Scientist: The target is the polymerase beta nucleotidyltransferase domain-containing protein from Kingella negevensis.

Target sequence: MIDLTETHYHIVQAILSRYLPPHYRAWAFGSRVKGTTRQYSDLNLAIISKTPLDLTTLTLLENAFSDSDLPFIVDIVDWASCDRVFQQIIQQNYQEIPF

Starting nanobody, numbered sequentially along the chain: EVQLVESGGGLVQPGGSLRLSCAASGRTFEIRAMAWFRQAPGQEREFVAGIRVLDGRTLYADSVRGRFTNSRDNSKNTLYLQMNSLRAEDTAVYYCAASSYSLSGSILGEYAVHYWGQGTLVTVSS

Colleague: Every structure here is computed, and designs are judged by predicted interface scores, with no affinity measured.

Scientist: The first round pairs L54F in the binder's CDR2 with S102D in CDR3. L54 grazes target E62, and S102 lies lightly against target E62, D75 and I76. What happens?

Colleague: The variant is far inferior by the score and has no reliable pose. An aspartate beside two acidic target residues may be repelled, though the bulkier phenylalanine could also contribute.

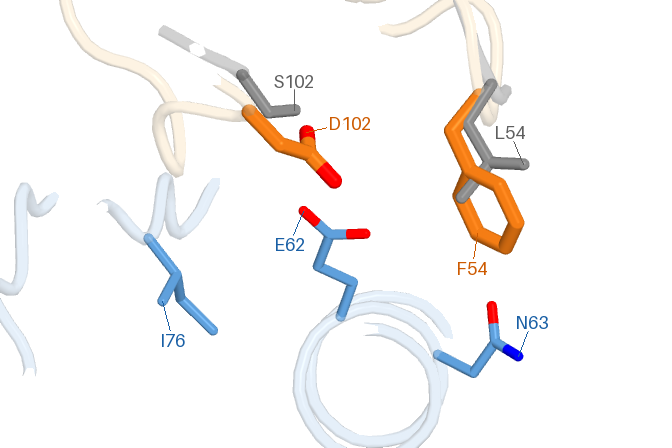
S102D and L54F near target E62, N63 and I76, overlaid on the starting pose, with old side chains gray, new ones orange and target residues blue. These views use one predicted model apiece and draw its polar contacts as dashes; the text counts only contacts that most of the models share.

Scientist: What about R52G, S102G, G105Y and Y111R? Binder R52 forms a salt bridge with target D75 and a hydrogen bond to the V74 backbone. S102 has those light contacts, G105 brushes target D42 and D75, and Y111 rests on target I89.

Colleague: Predicted binding is much weaker, and the placement is uncertain. Glycine cannot supply the salt bridge, and tyrosine may not fit where G105 sits, but these effects can't be separated.

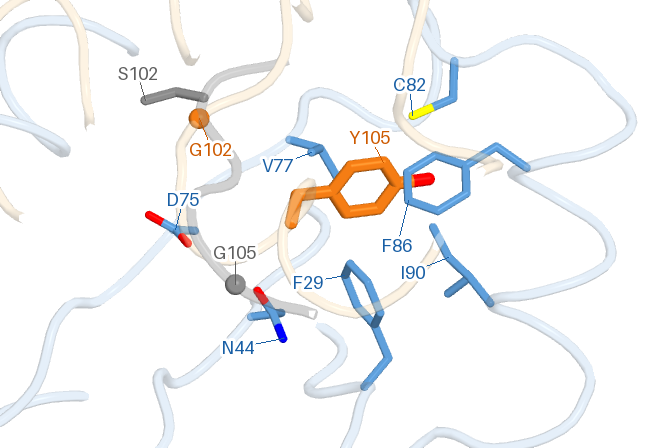
G105Y and S102G overlaid on the starting pose, with target F29, N44, D75, V77 and F86.

Scientist: Next come D55G and I107R. Binder D55, in CDR2, has no stable partner, while I107, in CDR3, packs against target F29 and N44.

Colleague: This pair is markedly inferior by the score, with no trustworthy complex. Arginine may bring a charge where nonpolar packing is preferred, and glycine could loosen CDR2.

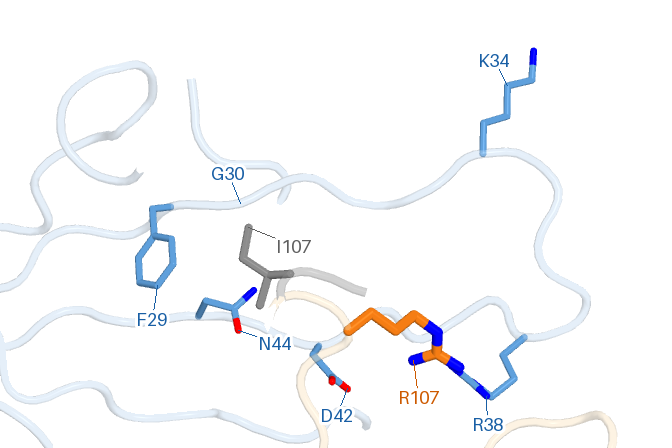
I107R with target F29, G30, K34, R38, D42 and N44.

Scientist: And R52S, L54Y, Y101W and Y111L? Binder R52 holds target V74 and D75, L54 grazes E62, and Y111 meets I89. Y101 lies against target C82 and F86 and hydrogen-bonds to the D83 backbone.

Colleague: That design is predicted to bind far more weakly, and its pose is unresolved. Serine gives up the charge facing D75, and tryptophan may be too large for the site at 101.

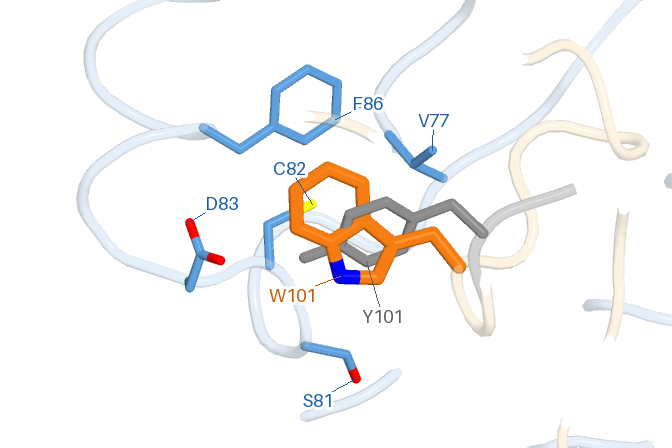
Y101W overlaid on the starting pose, beside target V77, S81, C82, D83 and F86.

Scientist: Round five stays within CDR3: L103Y, G105K, I107N and Y111R. L103 packs against target D75, V77 and F86. G105 skims target D42 and D75, I107 meets F29 and N44, and Y111 covers I89.

Colleague: By the score it is greatly inferior. No dependable pose emerges, but I suspect that placing polar groups against a largely hydrophobic surface is costly.

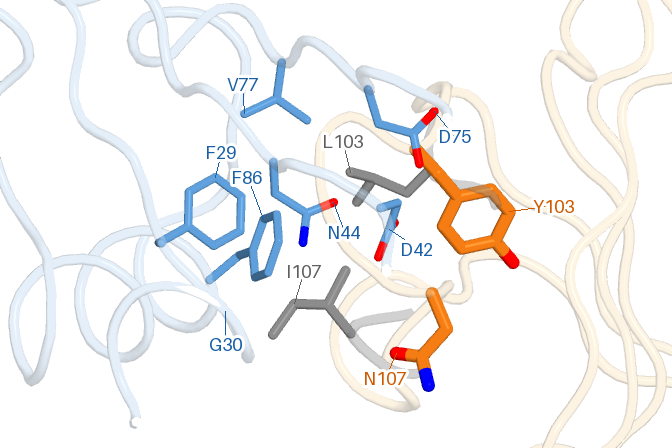
L103Y and I107N overlaid on the starting pose, with target F29, N44, D75, V77 and F86.

Scientist: Suppose the substitutions are R57W, L59R, L103Q and S104R. In CDR2, R57 leans on target I73 and L59 on D42. L103 sits against target D75, V77 and F86, and S104 hydrogen-bonds to D75 through both backbone and side chain.

Colleague: Much weaker binding is predicted, without a clear binding position. Arginine might seem a natural partner for D75, but it may not fit the space serine occupies. Glutamine also makes 103 less hydrophobic.

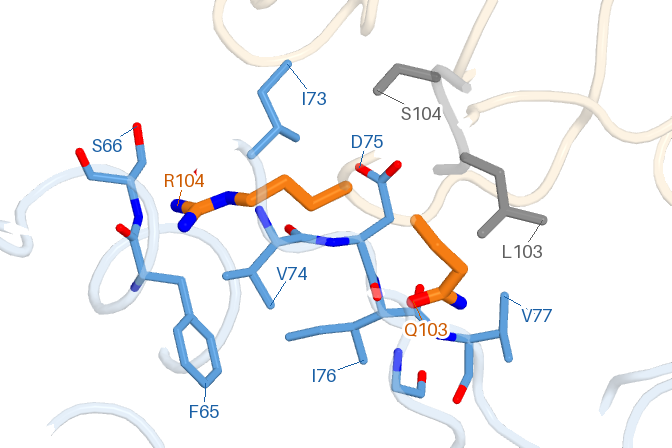
L103Q and S104R overlaid on the starting pose, near target I73, V74, D75, I76 and V77.

Scientist: How about R32K, Y101H, L103D and Y111A? R32, in CDR1, makes a salt bridge with target E62. The other three cover the target's V77, C82, F86 and I89 between them, and L103 also touches D75.

Colleague: The result is inferior by a wide margin on the score, and the complex is poorly defined. Lysine keeps the charge, but the others remove hydrophobic surface, and D103 would probably face an acid.

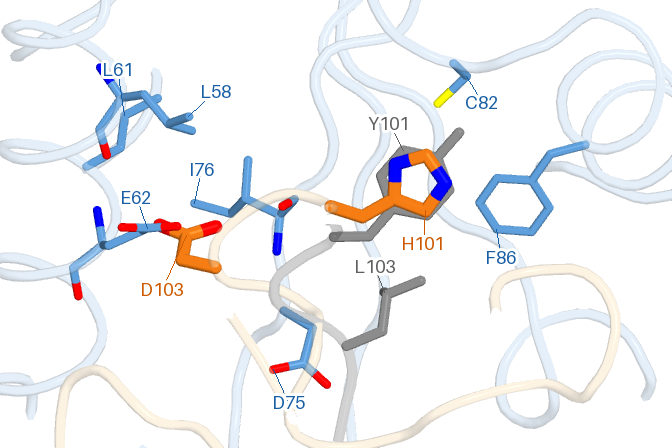
Y101H and L103D overlaid on the starting pose, with target E62, D75, I76, C82 and F86.

Scientist: Round eight has S102L and L103I, at the serine near target E62, D75 and I76 and the leucine on target D75, V77 and F86.

Colleague: It is predicted to bind more weakly, again with an uncertain pose. Leucine could crowd position 102, or isoleucine's branch near the backbone could disturb the loop.

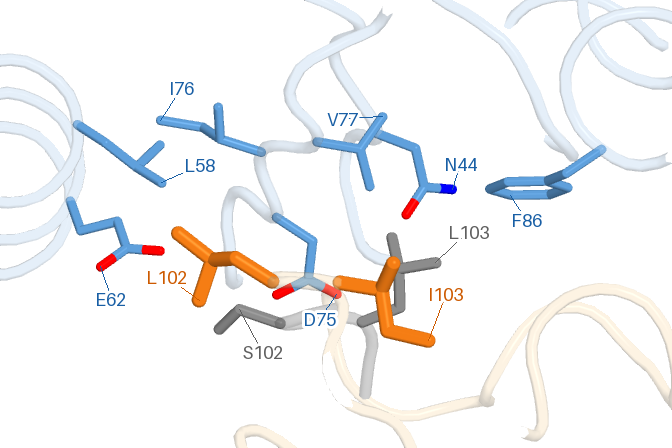
S102L and L103I overlaid on the starting pose, with target E62, D75, I76, V77 and F86.

Scientist: What do S100R and G109R do? Neither of these CDR3 residues touches the target consistently.

Colleague: They leave the design inferior by the score, with no reliable placement. The contacts offer no explanation.

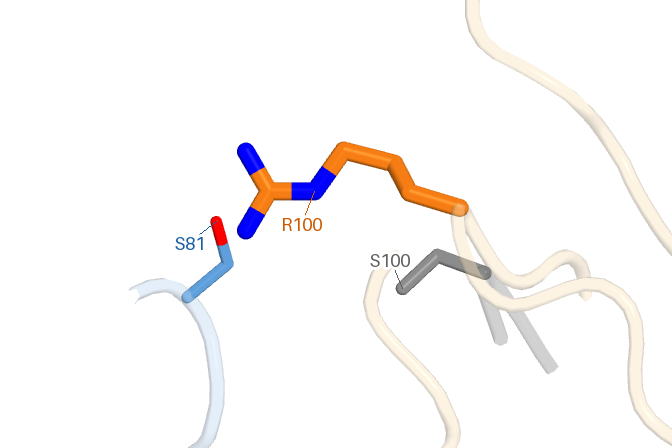
S100R near target S81.

Scientist: Then take T58S and L59F in CDR2. T58 just reaches target I73, and L59 rests against target D42.

Colleague: Binding is predicted to be far weaker, and the pose can't be trusted. Perhaps the rigid ring fits poorly beside D42, or losing threonine's methyl group unsettles the loop. The starting design remains the current lead.

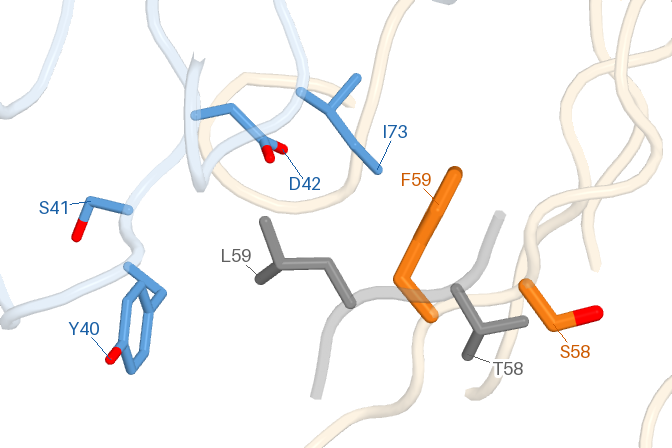
L59F and T58S with target Y40, S41, D42 and I73.

Scientist: Now consider L103P, G105S, I107F and Y111H. Binder L103 contacts target D75, V77 and F86, G105 brushes D42 and D75, I107 meets F29 and N44, and Y111 lies on I89.

Colleague: The score marks this one as far inferior, and no convincing complex forms. Proline restricts the backbone right next to S104's hydrogen bonds, which could outweigh anything the other substitutions offer.

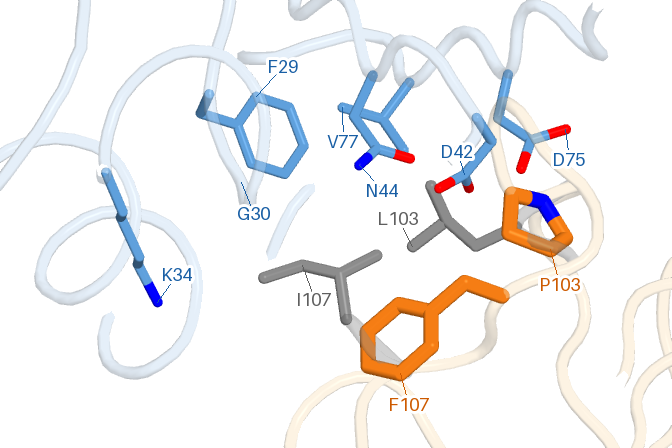
I107F and L103P overlaid on the starting pose, with target F29, G30, N44, D75 and V77.

Scientist: Round twelve combines R52K, S100K, Y101F and I107Y. Binder R52 bonds to target V74 and D75, and S100 has no regular contact. Y101 touches target C82, F86 and the D83 backbone, and I107 touches F29 and N44.

Colleague: This design is predicted to bind more tightly, and it becomes the current lead with all four substitutions. K52 keeps both of arginine's interactions, K100 grazes target L58, and Y107 packs on N44. F101 loses the hydrogen bond but lies against target V77, D78, S81, C82 and F86.

Scientist: Is the phenylalanine responsible?

Colleague: Possibly, since a ring without the hydroxyl may seat more fully, but it isn't tested alone. Binder F29 also gains target L55, and binder R32 gains packing on L58 and a hydrogen bond to T59. Binder L59 leaves target D42, and L103 leaves F86.

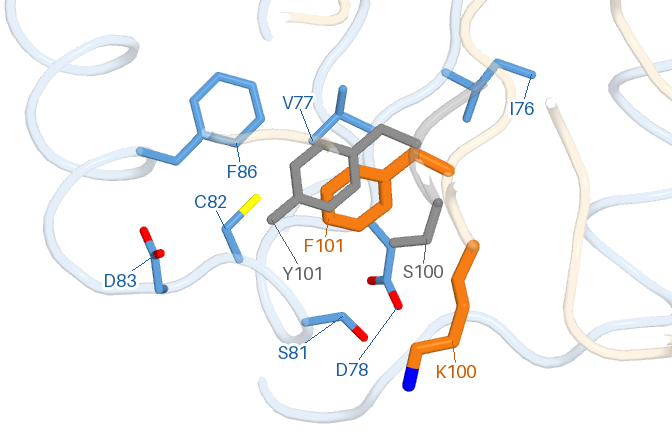
Y101F and S100K with target V77, D78, S81, C82, D83 and F86.

Scientist: On that lead, what about K52R and Y107T? K52 has the salt bridge to target D75 and the bond to V74's backbone, and Y107 lies against target N44.

Colleague: That is inferior by the score. R52 keeps the V74 bond and packs on target I73 but lacks the D75 bridge, while T107 only skims N44 and D75. Binder R57 gains a bridge to target D42, but binder L54 and D55 lose contacts with N63 and S66. Arginine does reach D75 in the starting design, so its effect seems to depend on context, and threonine may be too small to replace the ring.

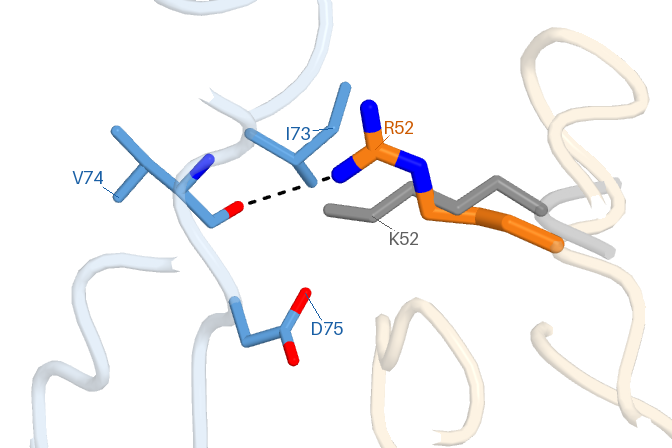
K52R with target I73, V74 and D75.

Scientist: Next are R57S and F101L. R57 rests on target I73, and F101 sits among target V77, D78, S81, C82 and F86.

Colleague: Predicted binding is far weaker than the current lead's, and the pose becomes uncertain. Leucine may not fill the site as a flat ring does, and serine probably can't reach I73.

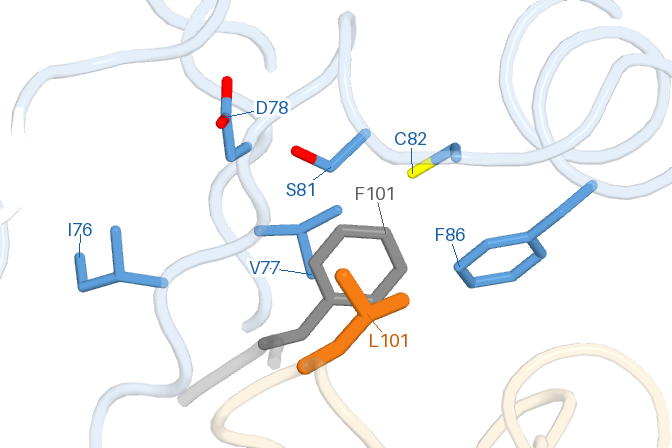
F101L with target I76, V77, D78, S81, C82 and F86.

Scientist: And A33S in CDR1 with L108M in CDR3? Neither old residue has a lasting contact.

Colleague: The pair is superior by the score, so both enter the current lead. S33 still has no steady partner, but M108 packs against target F29 and F86, while binder F29 loses target L55. Methionine's longer, flexible chain plausibly reaches aromatic surface that leucine misses, though S33 could help indirectly.

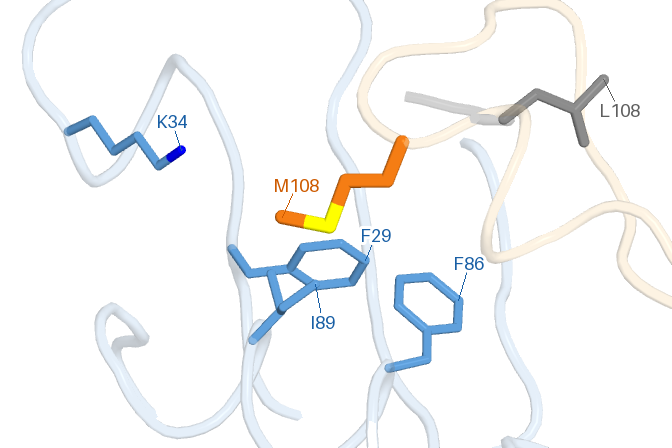
L108M with target F29, K34, F86 and I89, the previous binder overlaid on the new pose.

Scientist: Round sixteen brings L54V, D55H, R57K and Y111K. In the current lead, L54 packs on target T59, E62 and N63, and D55 hydrogen-bonds to S66. R57 lies on target I73, and Y111 spans V85, F86 and I89.

Colleague: It is predicted to bind much more weakly. V54 only grazes target E62 and N63, H55 hydrogen-bonds to N63 and packs on S66, and K57 keeps I73. K111 retains target F86 and I89 but loses V85. Thinner packing at 54 and a charge on that hydrophobic helix face are both plausible costs.

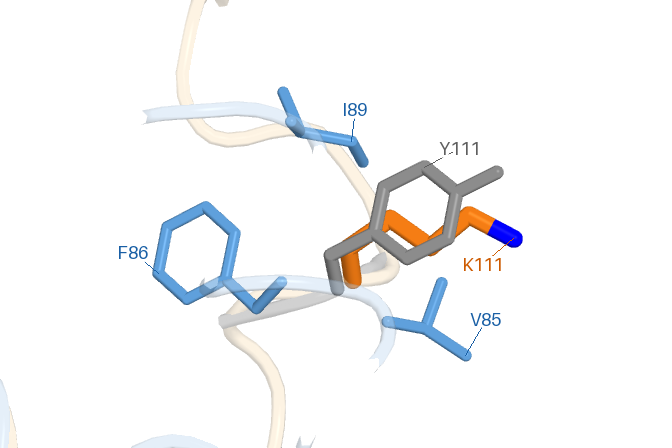
Y111K with target V85, F86 and I89.

Scientist: What of L54S and Y107S? L54 has those contacts with target T59, E62 and N63, and Y107 now packs against target G30.

Colleague: By the score, that design is far inferior. S54 hardly reaches target E62, and S107 hydrogen-bonds to N44. That bond apparently can't make up for the packing lost with two large side chains.

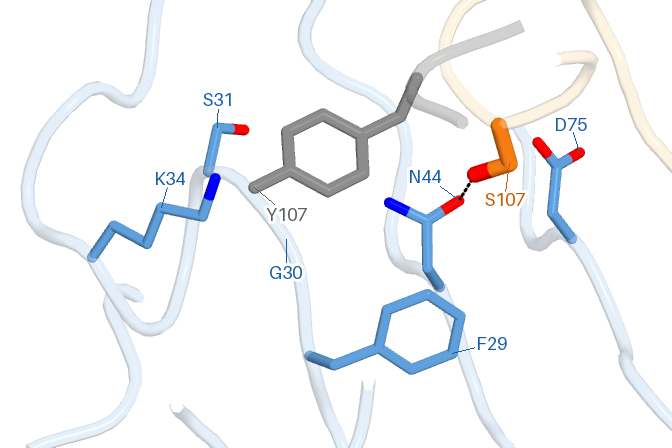
Y107S with target F29, G30, S31, K34, N44 and D75.

Scientist: Then there are G109Q and V113F, both at CDR3 positions without steady target contacts.

Colleague: Tighter binding is predicted, and both join the current lead. Neither new side chain holds a contact, yet the pose shifts. Binder F29 regains target L55, R32 packs on E62, and K52 gains a salt bridge to D42. R32 gives up target L58 and T59, and K52 loses the V74 bond. The substitutions may reshape CDR3, but their own contacts don't explain the gain.

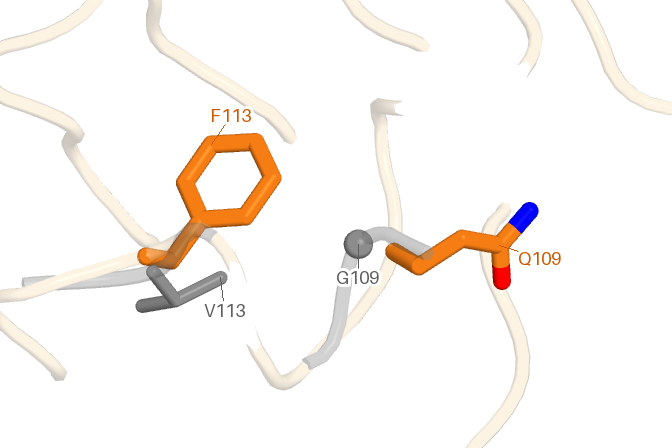
G109Q and V113F, with the previous binder overlaid on the new pose and no target residue close enough to draw.

Scientist: Which design is best overall?

Colleague: That one, carrying A33S, R52K, S100K, Y101F, I107Y, L108M, G109Q and V113F. It is far superior to the start by the score, and its interface is confidently predicted.

Final sequence: EVQLVESGGGLVQPGGSLRLSCAASGRTFEIRSMAWFRQAPGQEREFVAGIKVLDGRTLYADSVRGRFTNSRDNSKNTLYLQMNSLRAEDTAVYYCAASKFSLSGSYMQEYAFHYWGQGTLVTVSS

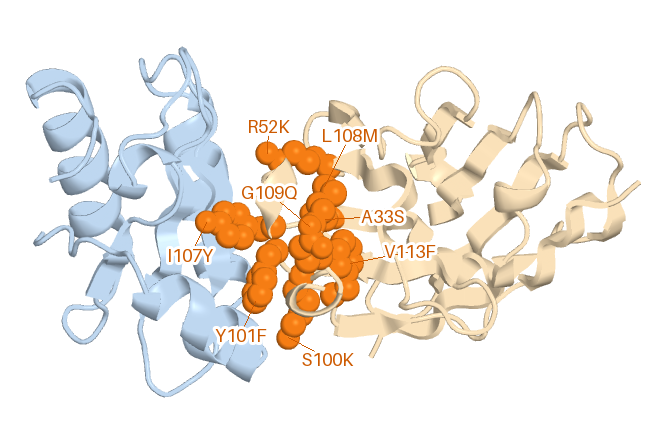
The whole final complex, target pale blue and binder pale orange, with side chains that differ from the start as orange spheres.

Scientist: So what does this target want from a binder?

Colleague: The predictions favor hydrophobic and aromatic CDR3 side chains around target F86, which binder F101, L103, Y107, Y111 and A112 all touch. Phenylalanine suits 101, reaching target V77, D78, S81 and C82. Tyrosine suits 107, against target F29, G30 and N44, and 111, against V85 and I89. Methionine at 108 accompanies a gain, although its contacts aren't evident in the final pose.

They also favor positive charges facing the target's acids: binder R32 with E62, K52 with D42 and D75, and R57 with D42. Small serines at 102 and 104 hydrogen-bond to target D75 and N44, respectively. At the edges, binder F29 packs on target L55, L54 packs on E62, and H114 bonds to the S81 backbone.

They disfavor losing the charge at 52, placing acids near target D75, enlarging 102 or 104, replacing L54 or L103, and putting small or charged residues at 107 or 111. Because every round changes several residues together, these preferences remain inferences about each position.